Nanobody variants against a Micromonospora Rho termination factor-like N-terminal domain-containing protein

The binder covers a mostly helical surface of this Micromonospora protein, along with the loop at its N-terminus. The patch mixes nonpolar side chains with acidic and basic ones. The binder is a nanobody of 119 residues. All structures and binding outcomes here come from prediction, and none has been measured.

Target sequence: MNGRDATADAVDRLATMASRAEGTAYLSPWPLRDLRELAAELGLRGVGALRKAELVERLVEHTIGYRLTSTALRRR

Starting binder: QLQLVESGGGLVQPGGSLRLSCEASGFNFAIIVDYWYRQAPGKQRELVAFITSRGRIKYADSVKGRFTISRDNAKNTVYLQMNSLRPEDTAIYYCAKVALVWGVFGKYWGKGTPVTVSS

This is the structural model for those sequences.
Amino acid sequence: MNGRDATADAVDRLATMASRAEGTAYLSPWPLRDLRELAAELGLRGVGALRKAELVERLVEHTIGYRLTSTALRRR
Amino acid sequence: QLQLVESGGGLVQPGGSLRLSCEASGFNFAIIVDYWYRQAPGKQRELVAFITSRGRIKYADSVKGRFTISRDNAKNTVYLQMNSLRPEDTAIYYCAKVALVWGVFGKYWGKGTPVTVSS
């Protein structure tokens, strides 16, 4: 599972995942190059110097984390 | 909120063509990936095609060469041109989008538009 097809599938999966831990487990095995391509597709900027673990964390927060925070606030 | 409205489905004979449309409406949204899915009776929903905001396109093997996905950003509309239709293309076709809506990453679905290909 590599290349351009994986990116759109990953975007789909990340949009529906329920937890940060699930997202981290999903992305952690990816090569750094593929993670950077995913970040570019998601419109993340300023990630070129990040180490792999930092990039995974940023991707998870951008896709899953912000959604969880926003959902929790709306339920109040 | 992001609303997706599909159109263009219908009944067509084998070998015919249909053009499906998916128009997005709402406030403060940015589309990341546009998808077309289909689901035939008794089968799992399957991906037909996608187009990303950067213009990357992919088709399922079963439709490659017959279907074309395209996008008109000025109209916030994604199209699926379906040519050389076969009975096995009969399904409900759904558009879906992954988008940022007020900065929140999420996936949105249309209600679906039925396509029937039969003699």

Each trial is made from the parent, meaning the best design so far, and is compared with it.

Trial 1 is R56E in CDR2. The arginine forms a salt bridge with target E37 and lies against the like-charged target R4, hydrogen bonding to its backbone. The prediction: no change in binding. Glutamate keeps only the packing against R4, and binder T52 loses target E41. Relief of charge repulsion may offset the lost bonds. The parent stays.

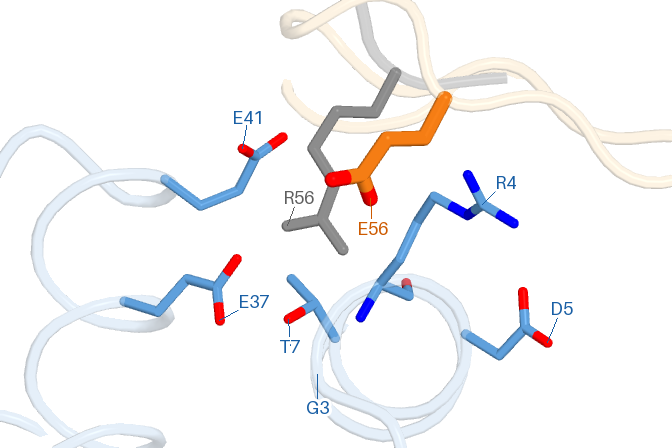
R56E near target R4, E37 and E41, with the old side chain gray, the new one orange and target residues blue. Dashes in these pictures mark polar contacts in a single prediction; a bond that most other predictions lack is treated as absent in the text.

Trial 2 is F105L in CDR3, where phenylalanine sits among target L14, A15, L42 and T63. Given this replacement, the variant is expected to surpass the parent in binding. Leucine keeps those neighbors and adds a backbone hydrogen bond to target R67, while binder I32 reaches target V11. The smaller side chain probably lets the loop settle more closely. F105L is carried forward.

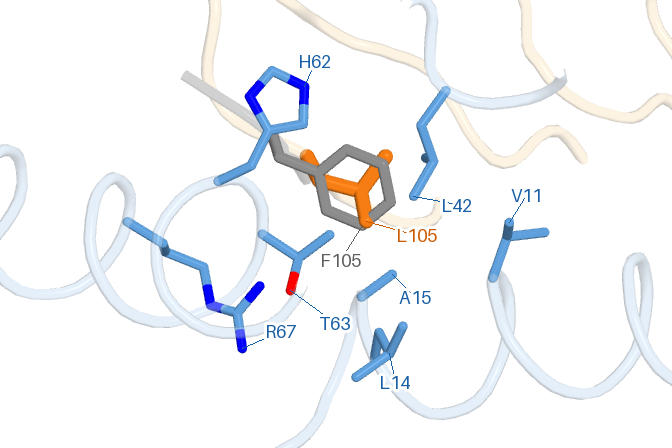
F105L among target L14, A15, L42, T63 and R67.

Trial 3 is K58R in CDR2, replacing a lysine that pairs with target D5. The modelled outcome leaves the stability of the complex unchanged. Arginine rests against target G3 instead, which suggests that this salt bridge is dispensable. The parent stays.

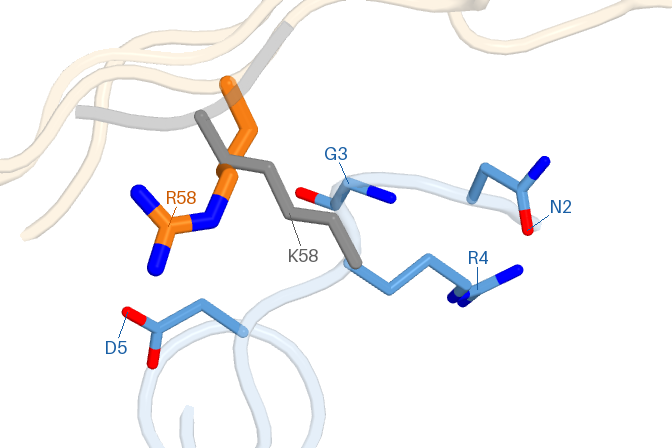
K58R near target G3 and D5.

Trial 4 is K107V in CDR3, where lysine forms a salt bridge with target D12. For this variant, predicted affinity falls sharply relative to the parent. No reliable binding arrangement emerges, so there are no new contacts to read. A short, uncharged valine cannot pair with aspartate, which is the likely cost. K107 is retained.

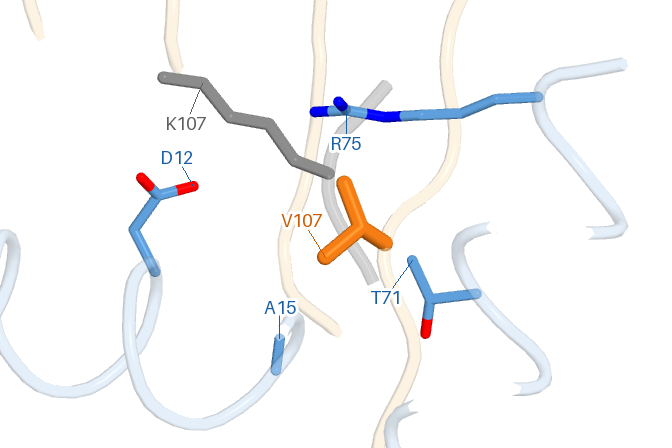
K107V near target D12 and A15.

Trial 5 is G103I, at a CDR3 glycine that only grazes target Y66. The computed result: binding about as before. Isoleucine lies against Y66, but binder L105 loses target L14, so gain and loss may cancel. The parent stays.

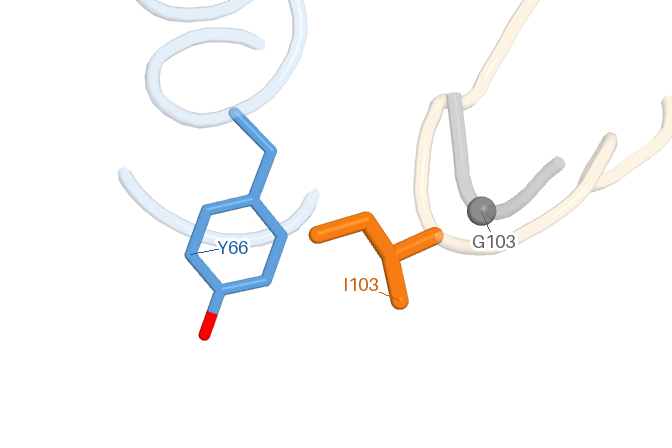
G103I beside target Y66.

Trial 6 combines R54N in CDR2 with V98M in CDR3. The arginine touches target A40 and pairs with target E41, and the valine covers target V11 and A15. Given both, the variant is expected to fall far short of the parent in binding. Its placement on the target is uncertain. Lost charge, crowding by the longer methionine, or both could be responsible. Neither replacement is kept.

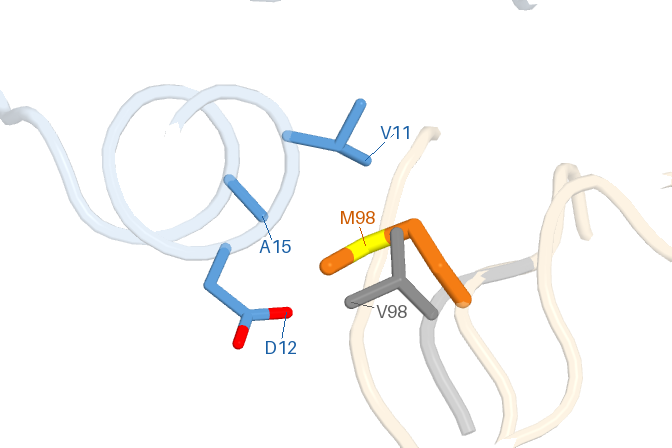
V98M near target V11, D12 and A15.

Trial 7 combines R54K and K58N in CDR2, where the old residues form salt bridges with target E41 and D5, respectively. The pair is predicted to stabilize the complex. Lysine touches E41 without a salt bridge, and asparagine meets target M1. Binder Y35 trades a hydrogen bond to the backbone of target A8 for one to target D12, and binder T52 leaves E41. A small reseating of the binder may explain the gain, which cannot be assigned to either replacement alone. Both are carried forward.

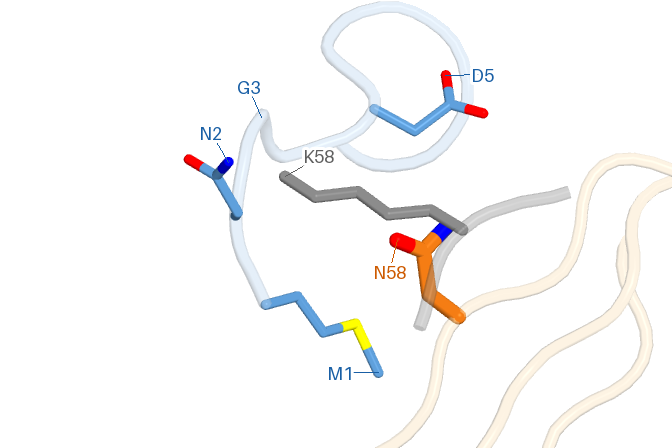
K58N near target M1 and D5.

Trial 8 combines N58H in CDR2 with G106A in CDR3. The asparagine touches target M1, and the glycine just brushes target A15. Computed affinity falls relative to the parent. Histidine moves to target R4, alanine adds no real contact, and binder Y35 shifts its hydrogen bond from target D12 back to the backbone of target A8. That reversal may matter, though either replacement could cause it. Both are dropped.

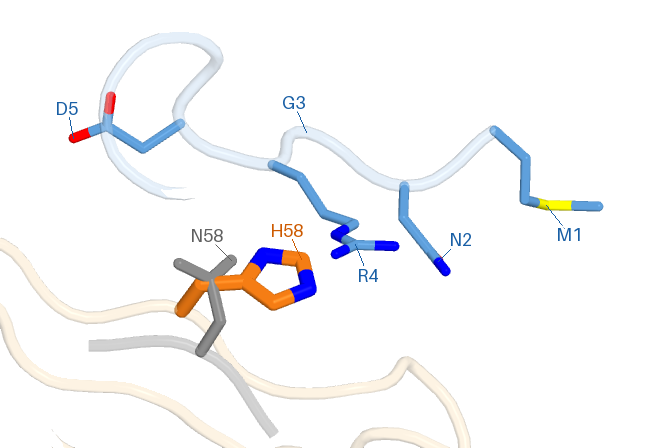
N58H near target M1 and R4.

Trial 9 combines I32V in CDR1 with L105Q in CDR3. The isoleucine touches target V11, and the leucine fills the patch of target L14, A15, L42 and T63. The prediction: a much worse binder. The model cannot place it with confidence. A polar amide probably suits this largely nonpolar patch poorly, although shortening residue 32 may contribute. The parent stays.

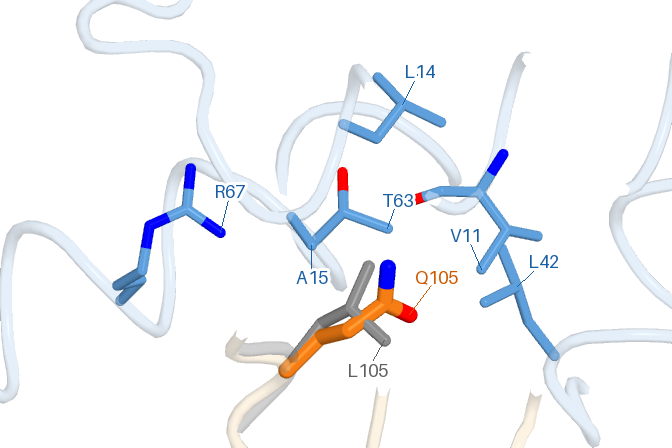
L105Q, laid onto the parent's pose, among target L14, A15, L42 and T63.

Trial 10 is G106D, at the CDR3 glycine that skims target A15. With this replacement, the variant is expected to bind better than the parent. Aspartate lies against target R67. It probably helps by supplying a side chain where there was none, and its opposite charge may add to this, though no salt bridge appears. G106D is carried forward.

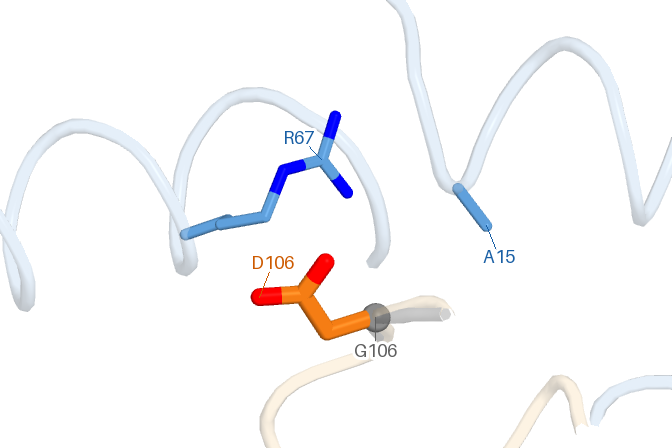
G106D near target A15 and R67.

Trial 11 is I32L in CDR1, where isoleucine rests on target V11. In the model, this destabilizes the complex. Leucine makes only glancing contact with target V11, E41 and L42, and the salt bridge to E41 passes from binder R56 to binder K54. Isoleucine and leucine are the same size, so the position of the branch seems to matter. I32 is retained.

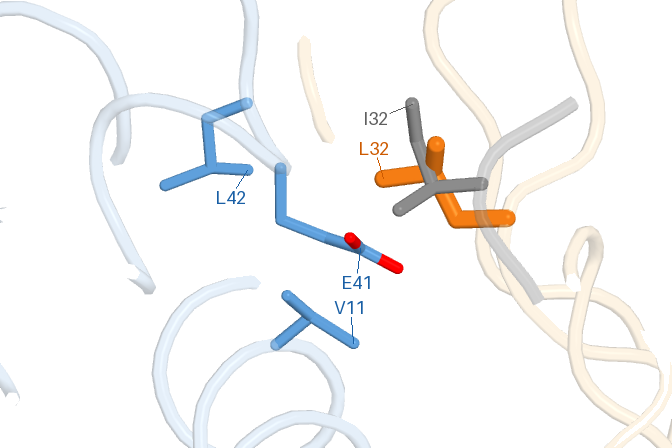
I32L near target V11, E41 and L42.

Trial 12 is L100N, at a CDR3 leucine that scarcely reaches target L42 and H62. Predicted affinity drops steeply relative to the parent. Asparagine is just as peripheral, binder L105 loses target L14, and binder Y35 gains a hydrogen bond to the backbone of target A8. These contacts do not explain so large a loss. Leucine may support the shape of the loop, and it is retained.

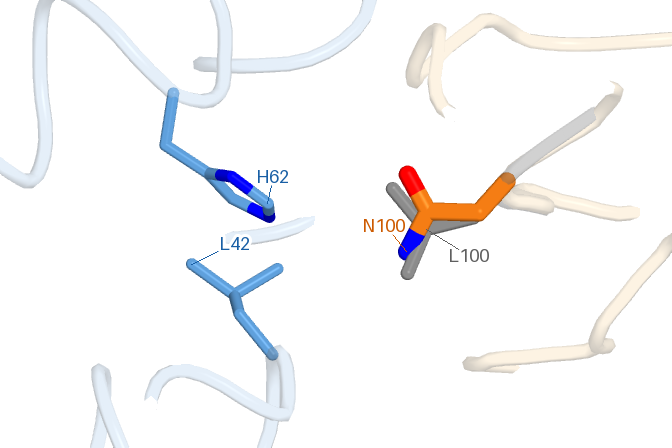
L100N near target L42 and H62.

Trial 13 is V33I in CDR1, where valine touches target V11. The computed result: a better binder. Isoleucine keeps V11 and also reaches target A8, so its extra carbon probably fills space along the helix face. V33I is carried forward.

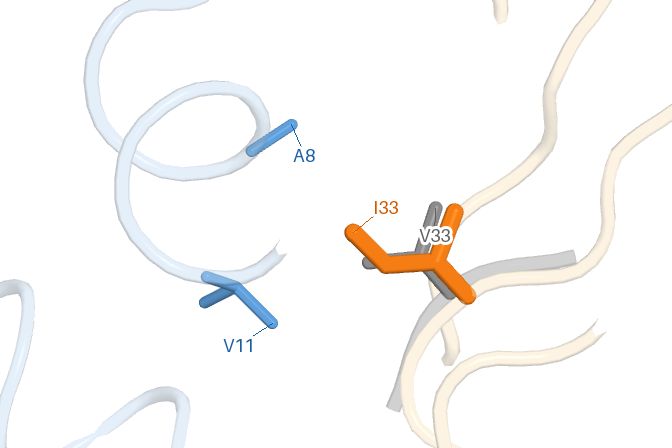
V33I beside target A8 and V11.

Trial 14 combines K54R in CDR2 with D106Y in CDR3, whose old residues touch target E41 and R67, respectively. Given both, the variant is expected to equal the parent in binding. Arginine regains target A40 and the salt bridge to E41, while tyrosine keeps R67 and hydrogen bonds to target R74. Residue 106 may not need a negative charge, or the two replacements may offset each other. The parent stays.

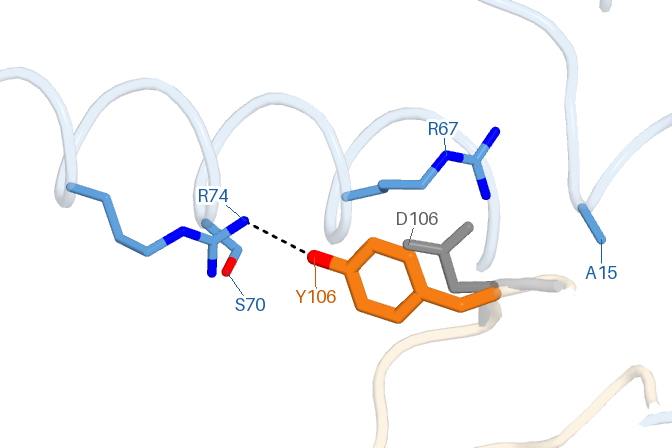
D106Y near target R67 and R74.

Trial 15 is V104Q in CDR3, where valine lies against target Y66 and R67. The replacement is predicted to destabilize the complex. Glutamine keeps R67 and hydrogen bonds to target S70 and R74, but leaves Y66. Those bonds compete with water and probably do not repay the lost nonpolar contact. V104 is retained.

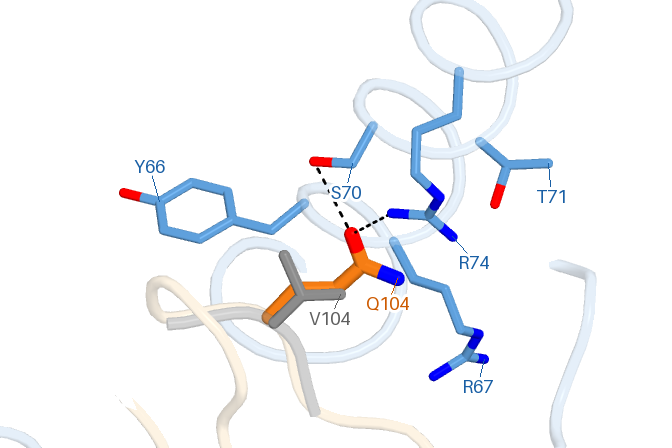
V104Q near target Y66, R67, S70 and R74.

Trial 16 is F50M in CDR2, where the ring covers target M1, D5 and A8. Modelled affinity stays level with the parent. Methionine keeps only A8, but binder Y59 gains a backbone hydrogen bond to target R4, and binder D61 a salt bridge with it, which may compensate. The parent stays.

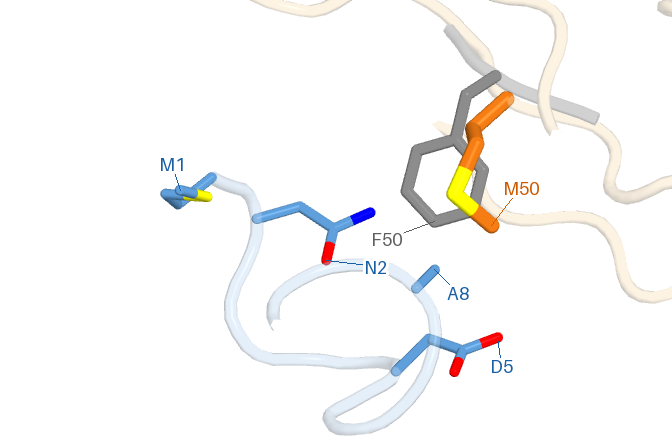
F50M near target M1, D5 and A8.

Trial 17 combines V98I and D106G in CDR3. The valine covers target V11 and A15, and the aspartate touches target R67. The prediction: a worse binder. Isoleucine adds contact with target D12, while glycine gives up R67. Trial 10 makes the return to glycine a likely cause, and the effect of V98I alone is unknown. Neither is kept.

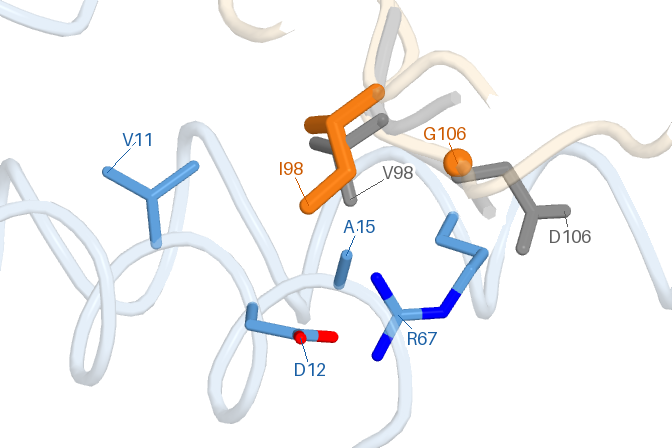
V98I and D106G near target V11, D12, A15 and R67.

The best design of the series is that of trial 13, which carries V33I, R54K, K58N, F105L and G106D. It is predicted to bind far better than the start, and its interface is modelled with confidence.

Final binder: QLQLVESGGGLVQPGGSLRLSCEASGFNFAIIIDYWYRQAPGKQRELVAFITSKGRINYADSVKGRFTISRDNAKNTVYLQMNSLRPEDTAIYYCAKVALVWGVLDKYWGKGTPVTVSS

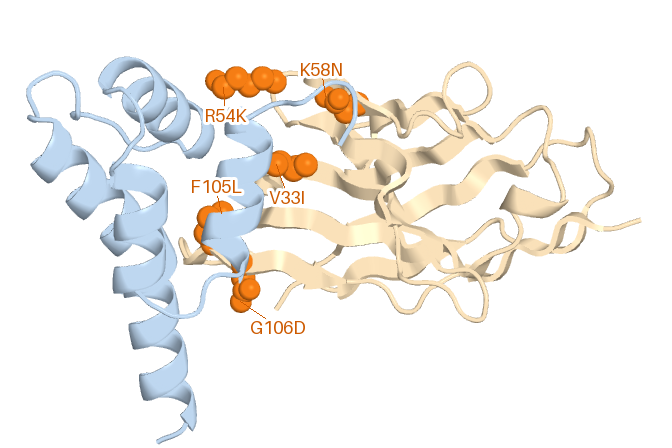
The whole final complex, with the target pale blue, the binder pale orange and the side chains that differ from the start as orange spheres.

The predictions favor closely fitted aliphatic side chains at the center of the interface: binder I32, I33 and V98 around target V11, binder L105 against target L14, A15, L42 and T63, and binder V104 on target Y66. They also favor leucine at binder position 100, despite its slight contact. Around this center, they favor binder K107 paired with target D12, binder Y35 hydrogen bonded to the same aspartate, and a side chain such as aspartate at binder position 106 to reach target R67.

CDR2 appears more tolerant. Single replacements at binder positions 50, 56 and 58 leave predicted binding level, while K54 with N58 is favored as a pair. The predictions argue against removing the charge at binder position 107, changing the branching at 32, and placing polar amides at 100, 104 and probably 105. Extra hydrogen bonds or salt bridges alone are no assurance of better predicted binding.